# Reshaping a minibinder against HP-27

Our target is hibernation-associated plasma protein HP-27 from Pectinidae, or possibly one domain of it.

Target sequence: MSLVKILAVLLVTYANGQTVAQSVGNDIAFTVKATNNGNIDLSPGVGGVVKFQTEITNYGNAFDLANGVFTAPVDGMYLFSASMYNVFAGQKLDTDIVKNGIPEVNMYCSASIQYSACSATVVLRLATSDRIWISDKSGKLVDHDSSFMGVLLNS

Starting minibinder: MRPRGFLSFAKIGNEVLVVEIAERLDDNTFRLYTPYVRVEDGEPSLSQLQLLVHTDDNGRVRRIDVYGPAEDFDPERFRDFLEDVVREIAAQ

Predicted complex (target, then binder):
Amino acid sequence: MSLVKILAVLLVTYANGQTVAQSVGNDIAFTVKATNNGNIDLSPGVGGVVKFQTEITNYGNAFDLANGVFTAPVDGMYLFSASMYNVFAGQKLDTDIVKNGIPEVNMYCSASIQYSACSATVVLRLATSDRIWISDKSGKLVDHDSSFMGVLLNS
Amino acid sequence: MRPRGFLSFAKIGNEVLVVEIAERLDDNTFRLYTPYVRVEDGEPSLSQLQLLVHTDDNGRVRRIDVYGPAEDFDPERFRDFLEDVVREIAAQ
Repeated sequence: MSLVKILAVLLVTYANGQTVAQSVGNDIAFTVKATNNGNIDLSPGVGGVVKFQTEITNYGNAFDLANGVFTAPVDGMYLFSASMYNVFAGQKLDTDIVKNGIPEVNMYCSASIQYSACSATVVLRLATSDRIWISDKSGKLVDHDSSFMGVLLNS
Repeated sequence: MRPRGFLSFAKIGNEVLVVEIAERLDDNTFRLYTPYVRVEDGEPSLSQLQLLVHTDDNGRVRRIDVYGPAEDFDPERFRDFLEDVVREIAAQ
């Protein structure tokens, strides 16, 4: 090892909203979570932006909790992952991770009786100011324990 | 025993391990759905892994079984992170 740069980052986020998150160096990373409101449908409507109410981490302040949008502060390769949780029996939960409005990956939770989880992880090359969000496709969304994260891999 | 949404990740150097979904199979066995990213020469590779994490009764990790394309993945690099994850699942 030439000791060029050793970046040790441990970011730990738990499903129940508890987290131990440490950022070393100039990382850009976020984790946000939907707050449980007693299985209330918080859908923004078809084509709308899914919002998350609890900010676990937001290193670099690139995620805007109010509008639900990540804006890339620098050119680079980014990882995004979402874990969606459907608590309504017989109702699907159908969302996309989108880049500037264009679907990159779909997350489809089909609940035959109750409770299902679905997830996706994608690596995207972004230019500065590219926007990433979760887009609602079903018009039915339960934001109980759903979460969304992003991290800069390399710039 | 149902799979649950569980989002957590660790970044160590040029590697990221994400836990997307977790399932407790029994008191000492956890199945984790874990995308793994490695960046080499500016190029990322994404591998979809599953881990079986086996613990003792104190929540200490004793064995990690790796399923999926795991050519450059060393689960021992992420042992402390995985132990934190399974202990958090067990506390629920």

Every structure and outcome here is a model prediction, so experiments might tell a different story.

## Ser8 to Ala, Leu46 to Ala

Our first mutant ranks lower than its parent, the starting design. Leu46, on the binder's fourth strand, rests against target Thr121, and alanine gives up that contact. Ala8, on the first strand, only grazes the target. The binder shifts and its Arg4 loses a salt bridge to target Asp145. Lost packing may be the cause, though the substitutions are not separated.

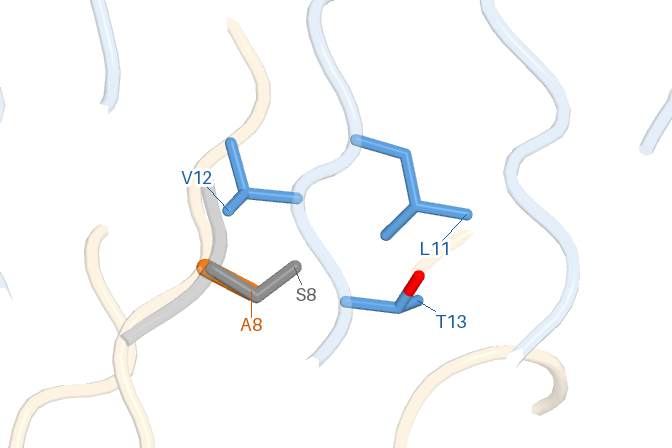
Ser8 to Ala near target Leu11, Val12 and Thr13, with the old side chain gray, the new one orange and target residues blue. These views use one predicted model apiece and draw its polar contacts as dashes; the discussion ignores those that don't recur across predictions.

## Arg2 to Ser, Asp84 to Phe

Here the prediction hardly moves, so we keep the parent. Serine in the binder's opening loop drops arginine's packing against target Tyr115, suggesting that this contact is dispensable. Position 84, on the binder's helix, makes no lasting contact before or after.

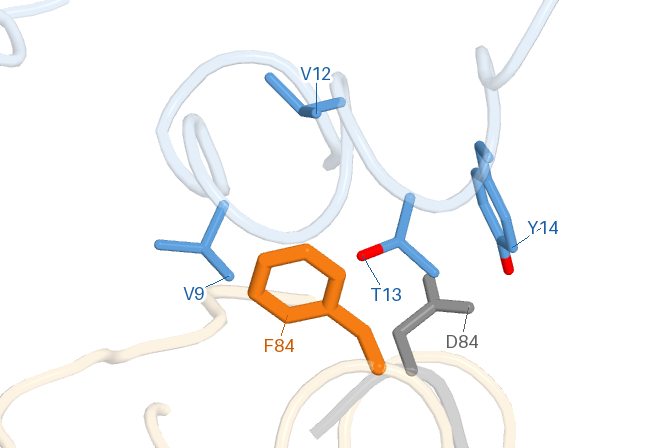
Asp84 to Phe beside target Val9, Val12, Thr13 and Tyr14.

## Phe9 to Thr, Pro35 to Asp

With these two, the modelled interface deteriorates sharply. The binder's Phe9, on the first strand, covers target Met149 and Val151; the smaller threonine keeps Met149 and touches Leu11 but lets go of Val151. Asp35, on the third strand, adds a hydrogen bond to target Thr121, while the binder moves and its Glu20 loses two. Uncovering a hydrophobic patch could plausibly outweigh one new bond.

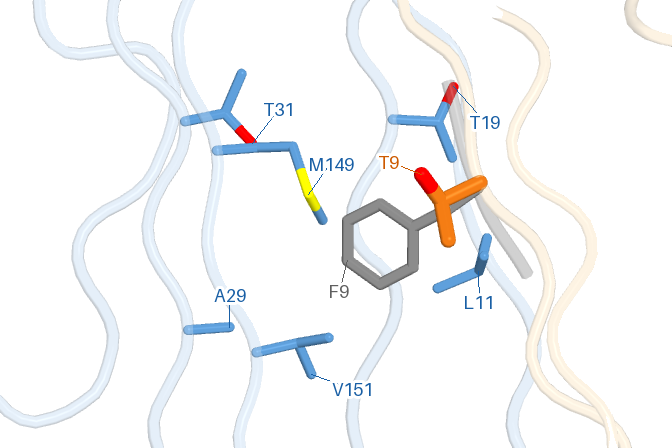
Phe9 to Thr among target Leu11, Met149 and Val151.

## Pro35 to Leu, Val37 to Ile

This mutant comes out far behind in the prediction. In the parent's third strand, Pro35 lies against target Thr121, and Val37 against target Leu79 and Leu153. The larger side chains might crowd that surface, but the model cannot place the binder reliably, so we have no new contacts to inspect.

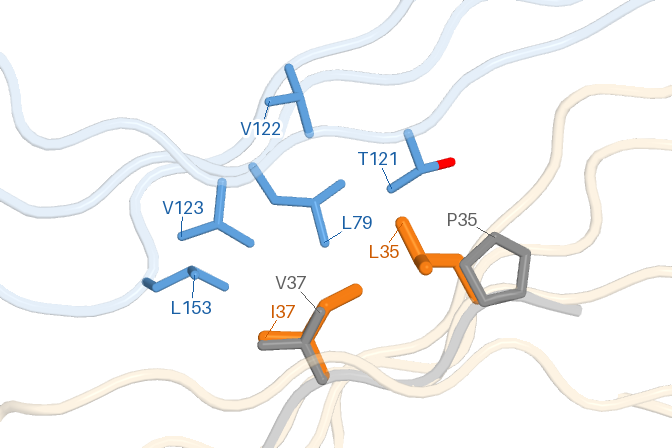
Pro35 to Leu and Val37 to Ile, overlaid on the parent's pose, near target Leu79, Thr121 and Leu153.

## Phe6 to Trp, Lys11 to Ile

These first-strand substitutions leave the ranking about level. Phe6 only brushes target Ser83, whereas tryptophan settles against target Ala15. Binder position 11 stays at the fringe either way. Contacts elsewhere are traded, and we stay with the parent.

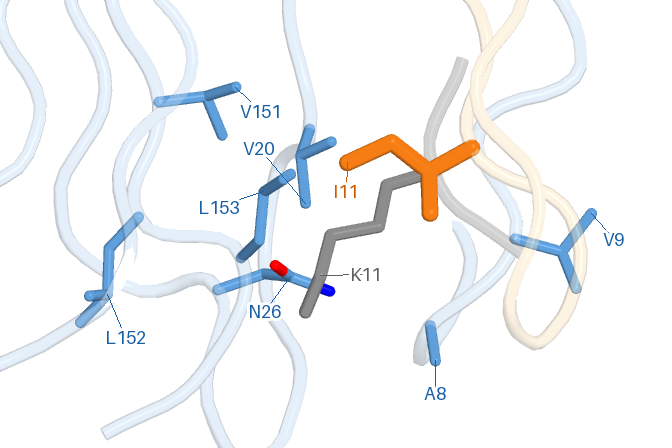
Lys11 to Ile near target Ala8, Val9, Val151 and Leu153.

## Ile12 to Trp, Glu20 to His

The modelled interaction gets weaker. Look at Glu20 on the binder's second strand: it hydrogen-bonds to target Ser81, Ser119 and Thr121, and through the backbone to Ser83. Histidine loses the bonds to Ser81 and to Thr121's backbone, and its ring may fit this hydroxyl-rich spot less well. Trp12, on the first strand, loses isoleucine's faint contact and may also contribute.

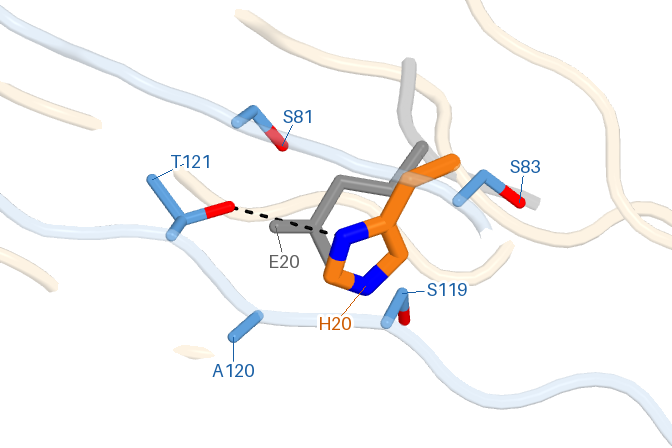
Glu20 to His facing target Ser81, Ser83, Ser119 and Thr121.

## Ile21 to Tyr, Pro44 to Met

This pair is predicted to impair binding. The binder's Ile21, on the second strand, nestles against target Ala117 and Ser119, while tyrosine finds no stable partner and the pose changes. Met44, on the fourth strand, keeps proline's contacts with target Met77 and Val123. That makes the bulky tyrosine the likelier culprit.

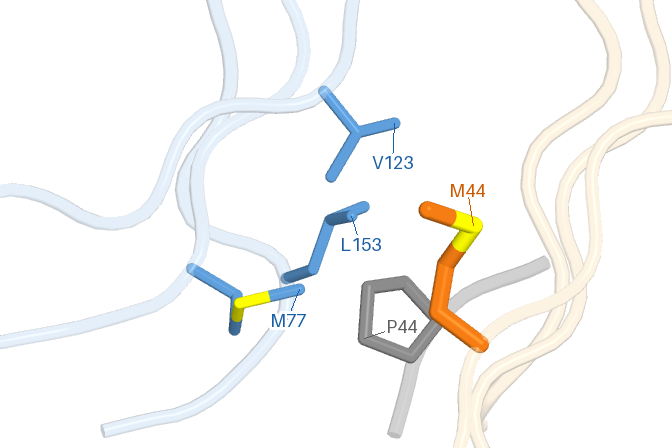
Pro44 to Met against target Met77, Val123 and Leu153.

## Arg2 to Lys, Asp84 to Ser

We see essentially no change in rank. Lysine, long and positively charged like arginine, preserves the binder loop's contact with target Tyr115. Ser84 on the helix is as uninvolved as the aspartate was.

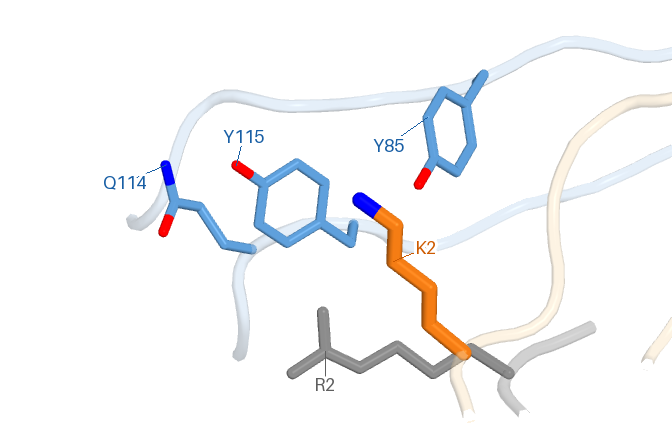
Arg2 to Lys near target Tyr85, Gln114 and Tyr115.

## Lys11 to Leu, Glu20 to Thr

The mutant roughly ties with the parent. Leu11 gives up the lysine's glancing contacts. Thr20 keeps its bonds to target Ser83 and Ser119 but loses Ser81 and Thr121 as the binder shifts. Apparently the full glutamate network is not required, and a small polar residue can serve.

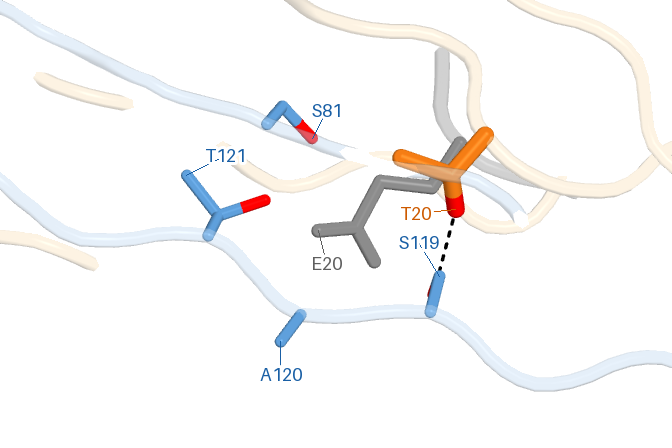
Glu20 to Thr beside target Ser81, Ser119 and Thr121.

## Gly5 to Pro, Leu7 to Asn

This mutant comes out ahead in the prediction and becomes our parent. Both substitutions lie on the binder's first strand. Where glycine scarcely reached the target, proline packs against target Ser83, Tyr85, Ala117 and Asp145. Asn7 exchanges leucine's broad contact with target Ser81, Ser83, Ser147, Phe148 and Met149 for a hydrogen bond and packing at Ser147.

The binder moves, and its Glu20 releases target Ser81. Proline may fill unused space while asparagine suits the serines, but we cannot divide the credit.

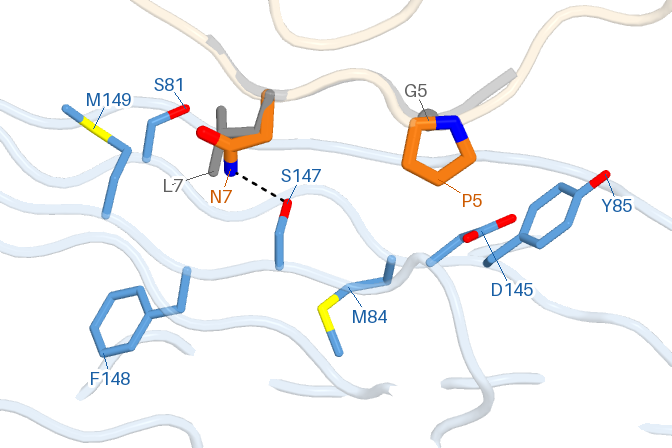
Gly5 to Pro and Leu7 to Asn near target Ser81, Tyr85, Asp145, Ser147 and Met149.

## Phe6 to Pro, Leu46 to Asn

Against the new parent, this one is about even. Pro6 rests on target Ile56, where phenylalanine only skimmed Lys33, and Asn46 nearly leaves target Thr121. As the binder shifts, its Arg4 switches salt bridges from target Asp145 to Asp143. Gains may offset losses, and we carry neither substitution forward.

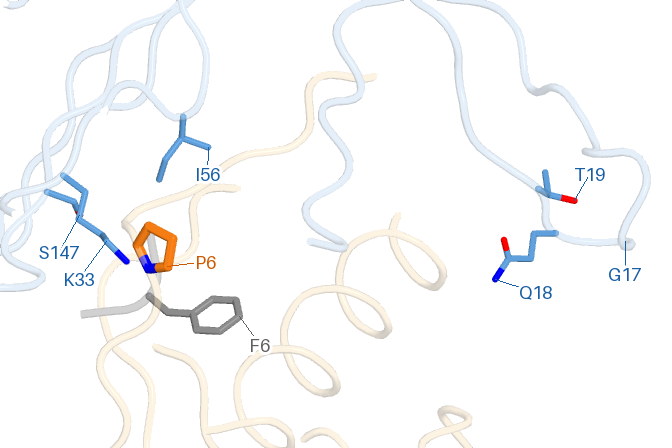
Phe6 to Pro near target Lys33, Ile56 and Ser147.

## Arg2 to Pro, Asp80 to Glu

The modelled interaction is practically unchanged. Pro2 abandons target Tyr115 and the pose moves, again suggesting that this binder loop contributes little. On the helix, neither acid at position 80 engages the target.

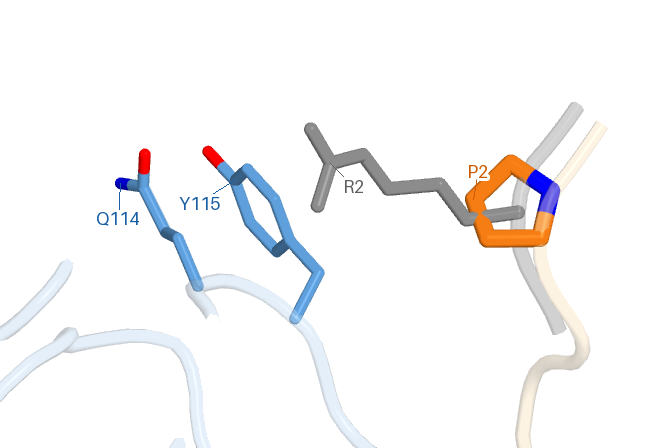
Arg2 to Pro beside target Gln114 and Tyr115.

## Phe9 to Ser, Leu46 to Phe

Here the mutant ranks much lower. Ser9 loses target Val151 and hardly reaches Met149, while Phe46 still contacts target Thr121 in a shifted pose. Both mutants that put a small polar residue at binder position 9 fall steeply, which points to the hydrophobic ring, although each carries a second substitution.

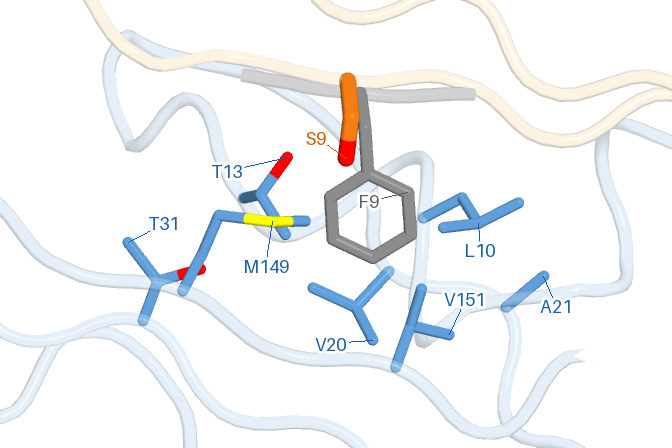
Phe9 to Ser near target Met149 and Val151.

## Arg4 to Trp, Pro35 to Phe

The modelled interface deteriorates. Arg4, on the binder's first strand, leans on target Tyr85 and forms a salt bridge with Asp145. Uncharged tryptophan cannot make that bridge and only grazes the tyrosine. Phe35 still touches target Thr121, but the binder's Leu46 no longer does. Lost charge pairing and added bulk could both matter.

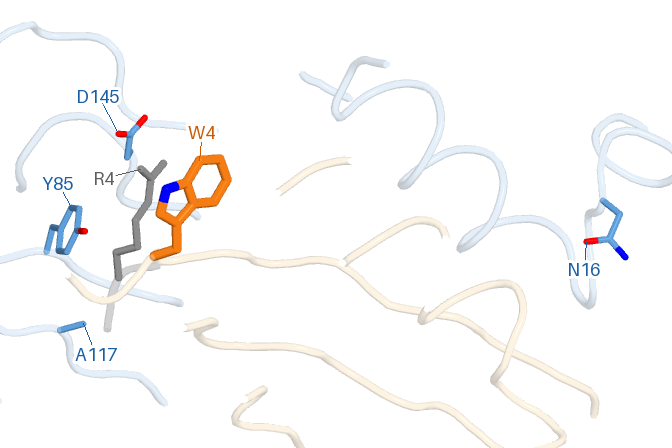
Arg4 to Trp near target Tyr85, Ala117 and Asp145.

## Val37 to Ala, Leu46 to Met

The prediction puts this mutant alongside the parent. Ala37 surrenders most of valine's packing against target Leu79, Val123 and Leu153. Met46 keeps target Thr121 and extends to Val123 as the binder shifts, so the flexible methionine may make up for the smaller alanine.

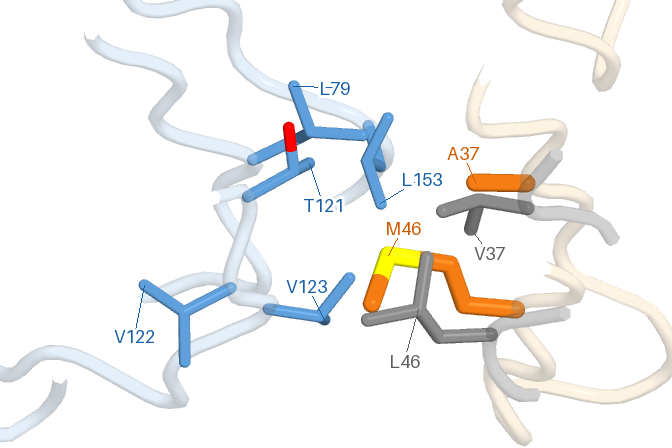
Val37 to Ala and Leu46 to Met near target Leu79, Thr121, Val123 and Leu153.

## Ala10 to Arg, Glu20 to Asn

This pair has no clear effect on predicted binding. Position 10, on the binder's first strand, stays out of the interface. Asn20 bonds to target Ser81, Ser83, Ser119 and Thr121 in a shifted pose, so a neutral amide seems able to replace the acid.

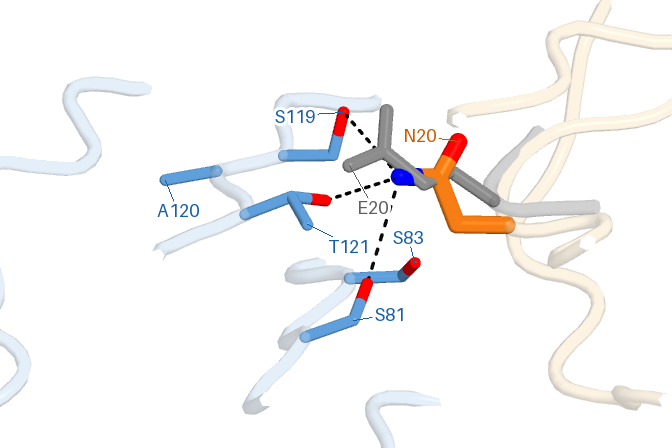
Glu20 to Asn among target Ser81, Ser83, Ser119 and Thr121.

## Asn7 to Gln, Glu20 to Lys

The mutant comes out behind in the prediction. Gln7 trades the hydrogen bond to target Ser147 for bonds to Ser81 and Ser83, and adds packing on Met149. Lys20 keeps target Ser83 and Ser119 but loses Thr121. Threonine lost that contact too without falling behind, so lysine's length or charge, or the glutamine, may be responsible.

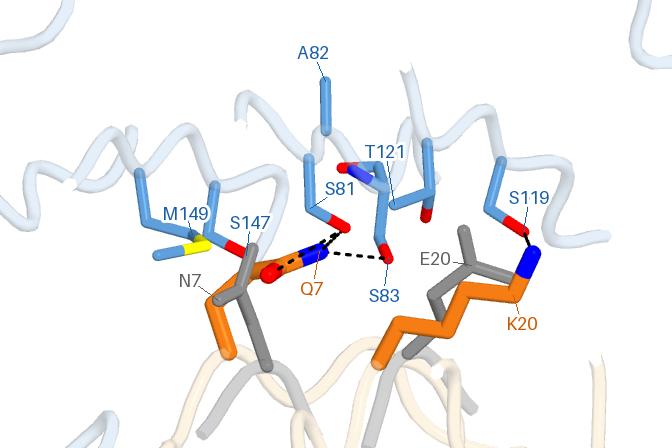
Asn7 to Gln and Glu20 to Lys near target Ser81, Ser83, Ser119, Thr121 and Ser147.

## Met1 to Gly, Pro35 to Asp

These substitutions are predicted to improve binding, and we keep both. The binder's first residue makes no lasting contact in either form, and Asp35 lies against target Thr121 as proline did, so local contacts do not explain the gain. The binder repositions: its Asn7 bonds to target Ser81, and its Val39 moves from target Leu153 to Met77.

Recall that Asp35 also appeared in a much weaker mutant, with Thr9. That strengthens our suspicion of the threonine, although the parent differed.

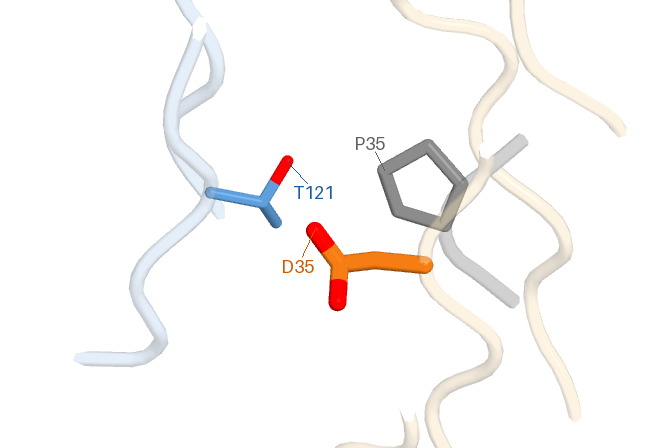
Pro35 to Asp against target Thr121.

## What this target wants from a binder

Our best design ranks higher than the start and has a confidently predicted interface. It carries Met1 to Gly, Gly5 to Pro, Leu7 to Asn and Pro35 to Asp.

Final minibinder: GRPRPFNSFAKIGNEVLVVEIAERLDDNTFRLYTDYVRVEDGEPSLSQLQLLVHTDDNGRVRRIDVYGPAEDFDPERFRDFLEDVVREIAAQ

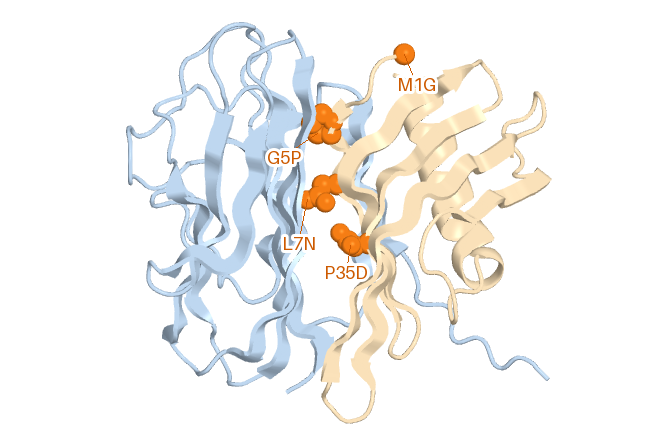
The final complex, with the target pale blue, the binder pale orange and the substituted side chains as orange spheres.

Remembering that substitutions always came in pairs, what do the predictions favor? On the binder's first strand, they favor a large hydrophobic residue at 9 over target Met149 and Val151, and a positive charge at 4 opposite target Asp145. Between them, they favor Pro5 against target Tyr85 together with Asn7 bonding to target Ser81 and Ser147.

On the second strand, position 20 suits glutamate or a small polar residue near target Ser119, and 21 suits isoleucine against target Ala117. Farther along, binder positions 37, 39, 44 and 46 provide modest hydrophobic cover for target Met77, Leu79, Thr121 and Val123, with some room for variation. The final helix also contacts target Leu11, Gln18, Thr19 and Ala21, though the importance of these contacts is untested.

Binder positions 2 and 10 look permissive. The predictions argue against small polar residues at 9, tryptophan at 4, histidine or lysine at 20, tyrosine at 21 and large hydrophobic residues at 35.